# Design review: a minibinder for a Gemmatimonadota oxidative damage protection protein

The target is an oxidative damage protection protein from Gemmatimonadota.

Target sequence: MSDVTCVRCSQTRERMAAPPFRNALGDRIFDSICRTCWTEWLQHQTAVINHYGLDLRDPRAREFLTSQTETFLFGQPQS

Starting minibinder: SLEEEKRRLVREIAELFMKIEEVEDPREERRLIREFVRANRRLLRIVGDPELVLAAVWRYLREEFGVDDDDLELVMYMIHYYVPQ

Predicted structure:
Amino acid sequence: MSDVTCVRCSQTRERMAAPPFRNALGDRIFDSICRTCWTEWLQHQTAVINHYGLDLRDPRAREFLTSQTETFLFGQPQS
Amino acid sequence: SLEEEKRRLVREIAELFMKIEEVEDPREERRLIREFVRANRRLLRIVGDPELVLAAVWRYLREEFGVDDDDLELVMYMIHYYVPQ
Repeated sequence: MSDVTCVRCSQTRERMAAPPFRNALGDRIFDSICRTCWTEWLQHQTAVINHYGLDLRDPRAREFLTSQTETFLFGQPQS
Repeated sequence: SLEEEKRRLVREIAELFMKIEEVEDPREERRLIREFVRANRRLLRIVGDPELVLAAVWRYLREEFGVDDDDLELVMYMIHYYVPQ
């Protein structure tokens, strides 16, 4: 079965081709996030990097992006 | 062959990443990043998914250059930022 029931959009959709990171977060994303939601995050991540002028060589910037990834994919909608 | 072209592109991308990590001249950095993007987009056309591009580049960097986990993380963010449409 190449589909996943995505925890973000609640739809059963095509899964990602491979985990996006080689760690526990990457495994979690691969197991529970559909390709559509991952693509949406990547578009959003580009906007975040540009908005904050993040330097990808800075480990603090990457830590921030990891936090944003978790919030976007697994966080709850704000009310 | 297509398989040889894939291997060549993976090597090119990995070598460009190593050069980008060491470059200090901003003009040279921009040139290297343009080449990095071009090579990634060509490989993407062959393999069809940016996560598959990343997996191949990760493997090559680890096996041929012995890069640490911090470098693997950096290249992941670079590919995700520069390559997706």

All structures here, and all verdicts on whether binding rises, falls or holds, come from computation rather than measurement.

## Binder helix 4 at the target's Leu56 and Arg62

E73Q+L74I is predicted to impair binding severely relative to the starting design, which serves as the baseline. Binder Glu73 forms a salt bridge with target Arg62, whereas neutral Gln73 hydrogen-bonds to target Asn23 and Thr66. Next door, Leu74 rests against target Leu56 and Arg57, but β-branched Ile74 only grazes Leu56 and Arg62. The lost charge pair, the looser fit or both could be responsible.

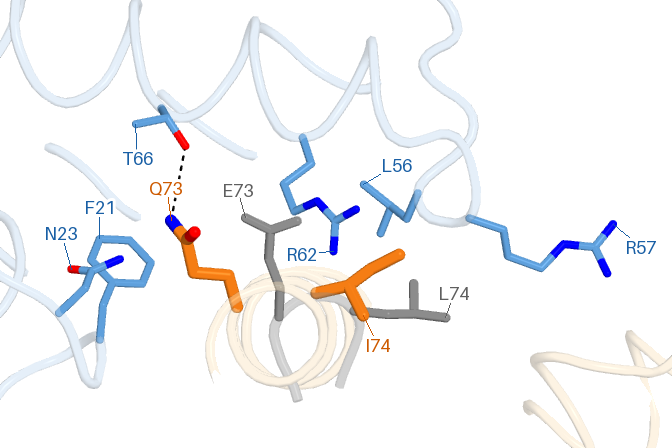
E73Q+L74I near target Phe21, Asn23, Leu56, Arg57, Arg62 and Thr66, with old side chains in gray, new ones in orange and target residues in blue. Each close-up shows one of several predicted models, with close polar atoms joined by dashes; some don't hold up in repeat predictions, and the text doesn't count them.

## Binder helix 3 and its surroundings at the target's Met16–Arg22 loop

With D49Q+W58E, predicted binding is essentially unchanged, so the baseline stays. In the binder loop before helix 3, Gln49 replaces the salt bridge from Asp49 to target Arg35 with a hydrogen bond. Binder Glu51 takes up that salt bridge and gives up its hydrogen bond to target Trp38. In helix 3, Glu58 loses the tryptophan's contact with target Phe21 but pairs with target Arg22. These exchanges may roughly cancel.

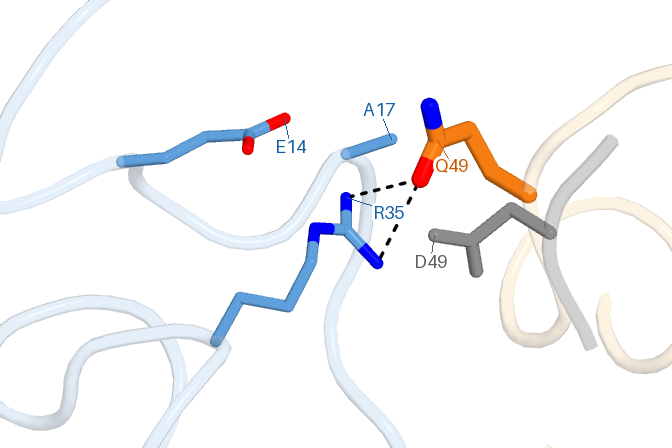
D49Q with target Glu14, Ala17 and Arg35.

The modelled interaction gets much weaker with E51I+M78S. Binder Ile51 still lies against target Met16, Ala18 and Pro20, but it cannot hydrogen-bond to target Trp38 as the glutamate does. Binder position 78, in helix 4, only brushes target Leu56 as either methionine or serine. Losing the carboxylate at 51 is therefore the likelier cause, though the variant does not isolate it.

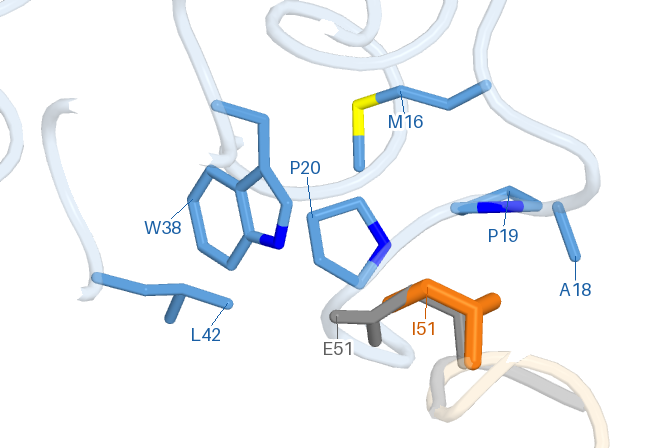
E51I with target Met16, Ala18, Pro20 and Trp38.

L52R+M76H leaves predicted binding about where it was and is not kept. Binder Arg52 touches target Ala17 just as the leucine does. In helix 4, His76 keeps the methionine's contact with target Phe21, reaches Pro20 and Trp38, and hydrogen-bonds to the Pro20 backbone. Possibly offsetting this, binder His80 loses target Trp38, and binder Tyr77 loses its hydrogen bond to the target Arg62 backbone.

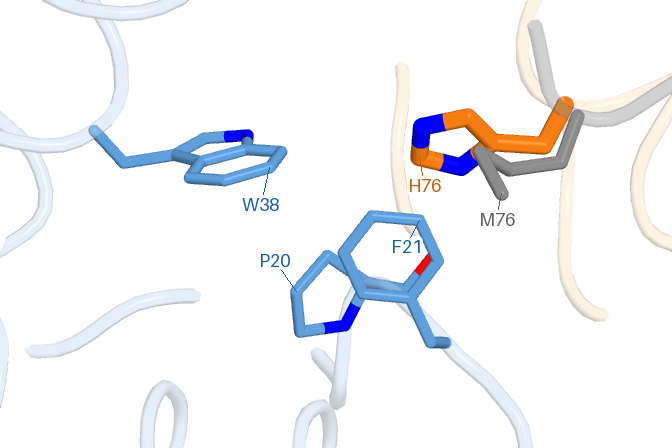
M76H with target Pro20, Phe21 and Trp38.

## Binder positions 58 and 77

W58F+Y77M is predicted to impair binding. Binder Tyr77, in helix 4, sits among target Gln45, Leu56, Arg62 and Leu65 and hydrogen-bonds to Thr66 and the Arg62 backbone. Met77 keeps the Leu56, Arg62 and Leu65 contacts but loses the rest, perhaps because a flexible chain fills the site less well than a ring. The smaller Phe58 holds target Arg22 but no longer reaches Phe21.

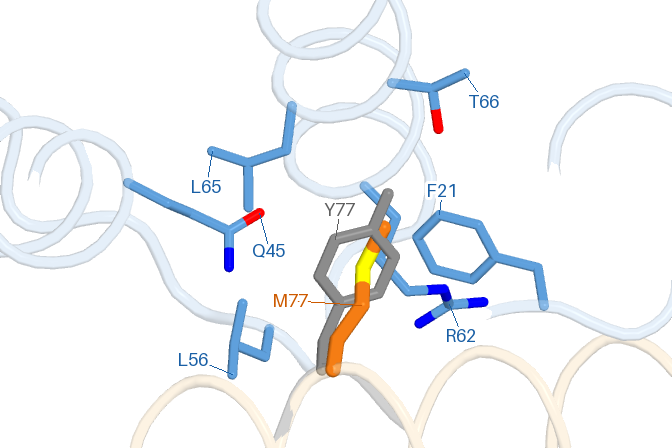
Y77M with target Gln45, Leu56, Arg62, Leu65 and Thr66.

For W58L+Y77W, the modelled interaction is about as strong as the baseline's, and neither substitution is adopted. Binder Leu58 also retains target Arg22 and loses Phe21. Trp77 lacks the tyrosine's hydrogen bonds, but its broad ring covers target Phe21, Gln45, Leu56, Arg62, Leu65 and Thr66. Comparison with the methionine variant suggests that an aromatic surface matters more at 77 than a hydroxyl.

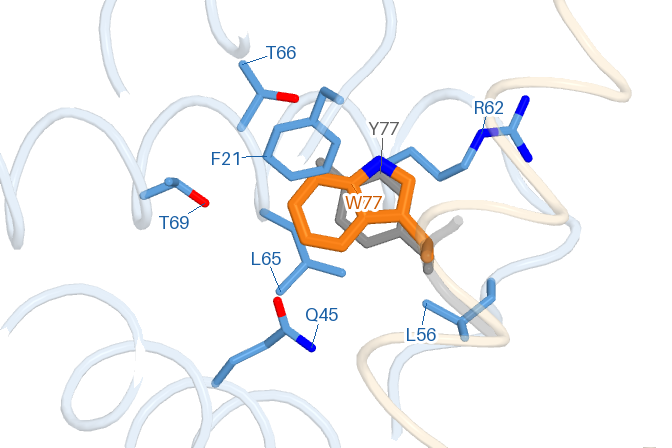
Y77W with target Phe21, Gln45, Leu56, Arg62, Leu65 and Thr66.

## Binder Glu51 and the middle of helix 4

Predicted binding is sharply reduced by E51G+E73R. The model cannot place this variant on the target with confidence, so there are no new contacts to read. Glycine removes the binder side chain that meets target Met16, Ala18, Pro20 and Trp38, and it can destabilize a helix. Binder Arg73 would put a positive charge where glutamate pairs with target Arg62. Either could be damaging.

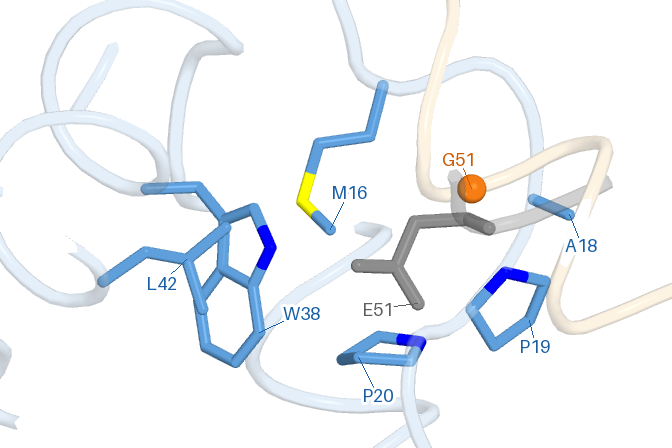
E51G with target Met16, Ala18, Pro20 and Trp38.

D49L+E51Y makes the modelled interaction far weaker. Binder Leu49 cannot pair with target Arg35 and only skims Ala17, while Tyr51 keeps just Ala18 from the glutamate's target contacts. Binder Leu52 and His80 also lose target Ala17 and Trp38, respectively. Neither 49 nor 51 now offers an acid to Arg35, and the bulky ring may fit poorly against the target loop.

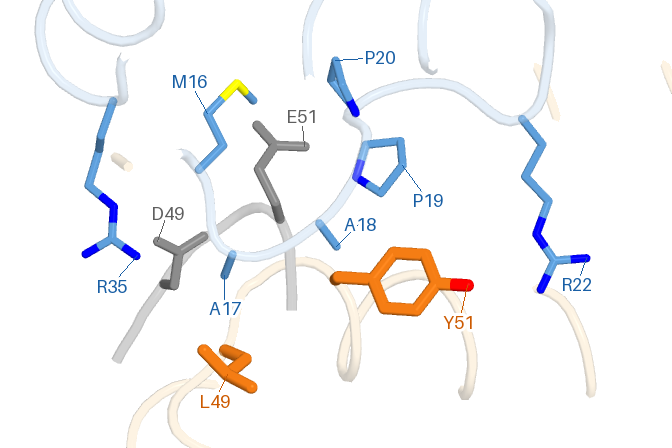
D49L+E51Y with target Met16, Ala17, Ala18, Pro20 and Arg35.

L74D+Y77N is predicted to impair binding heavily, and no reliable bound arrangement emerges. Binder Leu74 and Tyr77 both cover target Leu56, and the tyrosine also meets Leu65. Short polar side chains would probably leave this hydrophobic surface poorly covered, and they are costly to bury.

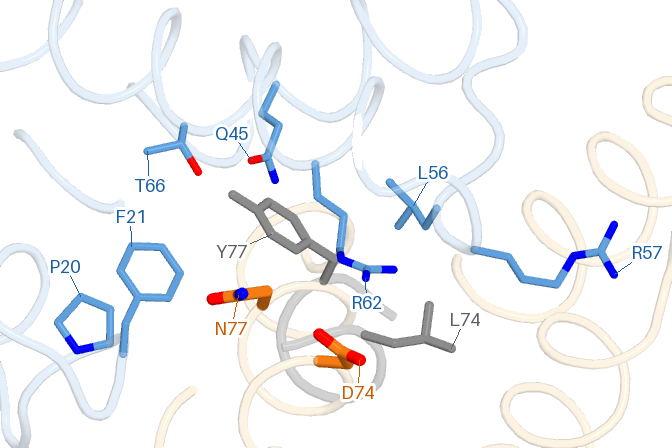
L74D+Y77N with target Gln45, Leu56, Arg57, Arg62 and Thr66.

## Around the target's Arg22, Arg35 and Leu65

With R59D+Y77F, predicted binding is improved, and this variant becomes the baseline. Binder Arg59, in helix 3, has no persistent target contact, whereas Asp59 forms a salt bridge with target Arg22. Phe77 gives up the hydrogen bonds of tyrosine but keeps a ring against target Leu56, Arg62 and Leu65. Binder Gln85 also gains contact with target Thr39. The charge reversal is a plausible source of the gain, although the two substitutions are not separated.

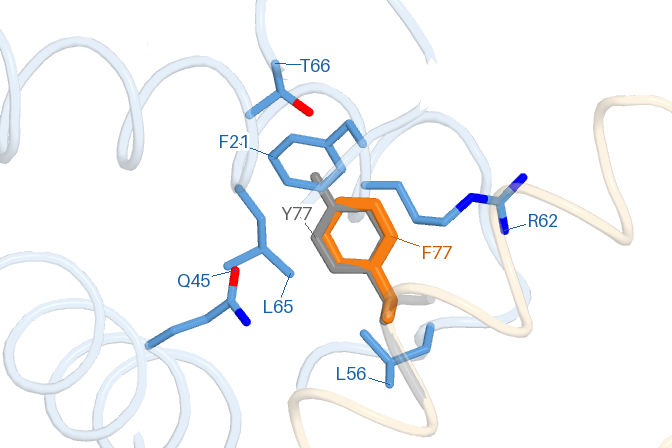
Y77F with target Gln45, Leu56, Arg62, Leu65 and Thr66.

The modelled interaction gets stronger with D49A+W58F+R62E, and all three substitutions are carried forward. Binder Ala49 gives up the salt bridge to target Arg35. Binder Glu51 takes it over and hydrogen-bonds to the target Ala17 backbone, leaving Pro20 and Trp38. Phe58 lies against target Arg22, as the tryptophan does in the preceding baseline. Binder position 62, in helix 3, has no lasting contact before or after, though glutamate may make the surface near Arg22 more attractive. The contacts single out no cause.

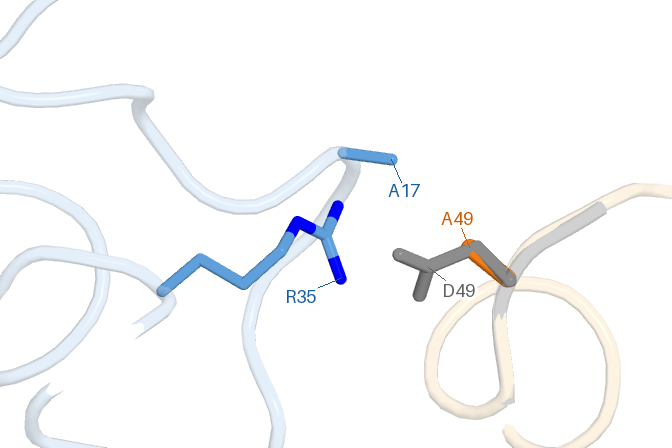
D49A with target Ala17 and Arg35.

D59R+F77Y, which restores two starting residues, leaves predicted binding greatly reduced. Binder Arg59 loses the salt bridge to target Arg22, and although binder Glu62 picks one up, binder Leu54, Ala55 and Met76 all lose that arginine. Tyr77 regains target Gln45 and the hydrogen bond to Thr66, but loses the contact that phenylalanine makes with target Phe21 in this baseline. The result fits a preference for negative charge facing Arg22.

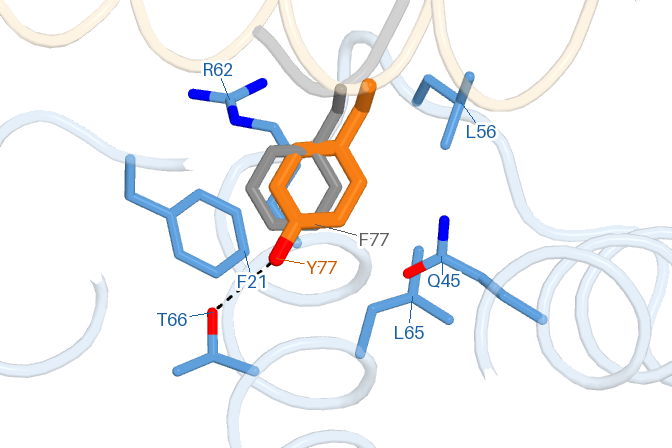
F77Y with target Phe21, Gln45, Leu56, Arg62, Leu65 and Thr66.

F58R+F77Y weakens the modelled interaction. Binder Arg58 still touches target Arg22 but brings two positive charges together. Again binder Glu62 pairs with Arg22, while Leu54, Ala55 and Met76 lose it. Tyr77 trades target Phe21 for Gln45 and hydrogen bonds to Thr66 and the Arg62 backbone. Repulsion is a reasonable suspect, but this variant shares the tyrosine with the previous one, so it may contribute too.

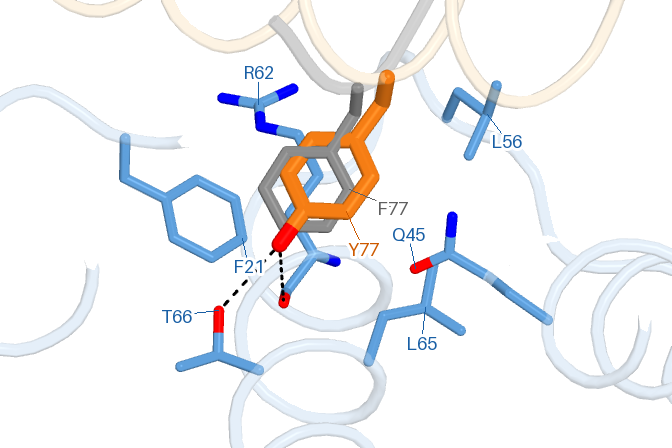
F77Y with target Phe21, Gln45, Leu56, Arg62, Leu65 and Thr66.

## The binder surface facing the target's Phe21 and Arg22

N40S+M76S is predicted to improve binding and becomes the baseline. Binder position 40, in helix 2, makes no regular target contact as either residue. Ser76 keeps target Phe21 but loses the methionine's contact with Arg22. Binder Phe58 now reaches target Phe21, and the backbones of binder Glu21 and Val23 hydrogen-bond to target Arg57, while binder Leu54 and Ala55 lose contacts to Arg22 and Leu74 to Arg57. A smaller residue at 76 may let the binder settle differently, but the contacts do not clearly explain the gain.

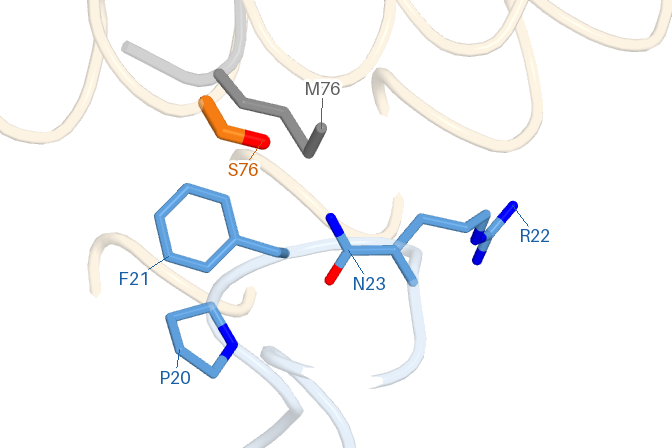
M76S with target Pro20, Phe21, Arg22 and Asn23.

Predicted binding is reduced with A55E+E62T+L72A. In this baseline, binder Glu62 forms a salt bridge with target Arg22, and Leu72 of helix 4 lies against the same side chain. Thr62 hardly reaches it, Ala72 makes no steady contact, and binder Phe58 loses target Phe21. Glu55, in helix 3, stays as marginal to target Ala18 and Arg22 as the alanine, so an acid there apparently does not replace the lost interactions.

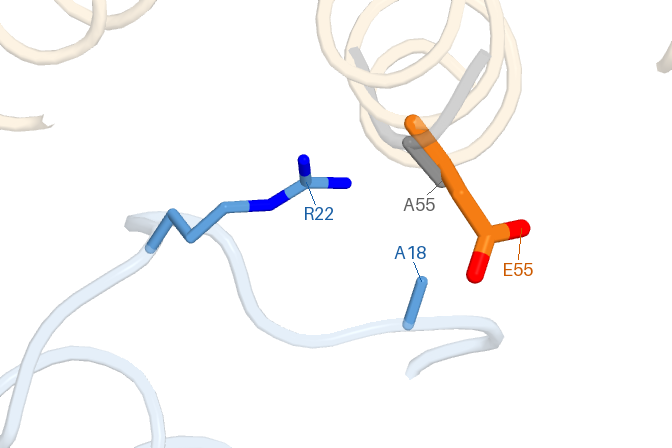
A55E with target Ala18 and Arg22.

A55L+F77Y has no clear effect on predicted binding, and the baseline stands. Binder Leu55 remains at the fringe of target Ala18 and Arg22. Tyr77 keeps the phenylalanine's contacts with target Phe21, Gln45, Leu56, Arg62 and Leu65 and adds hydrogen bonding to Thr66, with no evident benefit. Tyrosine thus seems acceptable here, which points toward the introduced arginines in the earlier F77Y losses, although the background differs.

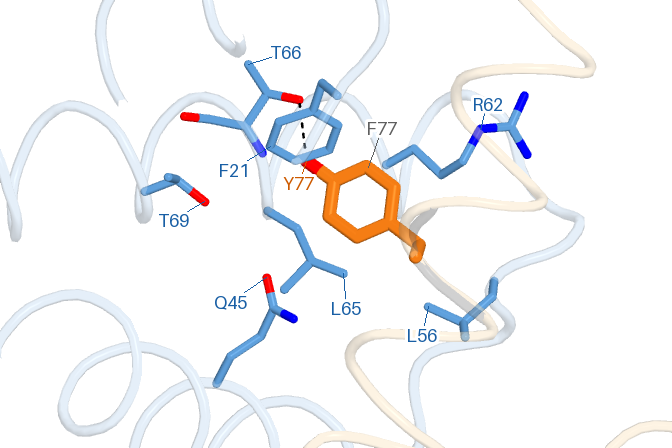
F77Y with target Phe21, Gln45, Leu56, Arg62, Leu65 and Thr66.

## The resulting design and what the target favors

The best design overall carries N40S+D49A+W58F+R59D+R62E+M76S+Y77F. Its predicted binding is greatly improved over the start, and its interface is modelled with confidence.

Final sequence: SLEEEKRRLVREIAELFMKIEEVEDPREERRLIREFVRASRRLLRIVGAPELVLAAVFDYLEEEFGVDDDDLELVSFMIHYYVPQ

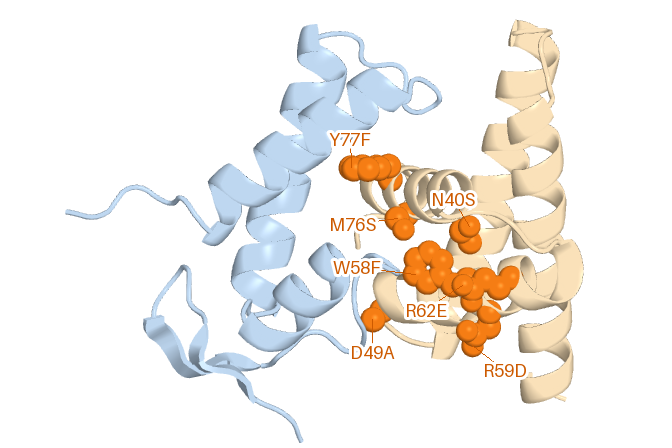
The whole final complex, with the target in pale blue, the binder in pale orange and side chains that differ from the start as orange spheres.

The predictions favor acidic binder residues facing the target's arginines. Binder Asp59 and Glu62 pair with target Arg22, Glu51 with Arg35, Glu73 with Arg62, and Glu29 with Arg57. Every variant that replaces Glu51 or Glu73 has much weaker predicted binding, though each carries a second substitution. Binder Asp49 appears dispensable when Glu51 can serve Arg35.

They also favor a well-packed face on binder helix 4. Position 77 suits an aromatic ring against target Leu56, Arg62 and Leu65, with the hydroxyl optional, and leucine is the best-supported choice at 74. Binder His80 meets target Pro20, Phe21, Trp38 and Leu42, while Tyr81 meets Thr46, Ile49, Asn50 and Leu56; neither is varied, so their importance is inferred from contacts alone. Around target Phe21 and Arg22, the best design uses binder Phe58, Leu72 and a small Ser76.

The predictions argue against positive charge at binder positions 58, 59 and 73, short polar residues at 74 and 77, and uncharged replacements for Glu51. Extra hydrogen bonds from position 76 or 77 bring no clear predicted gain in these variants.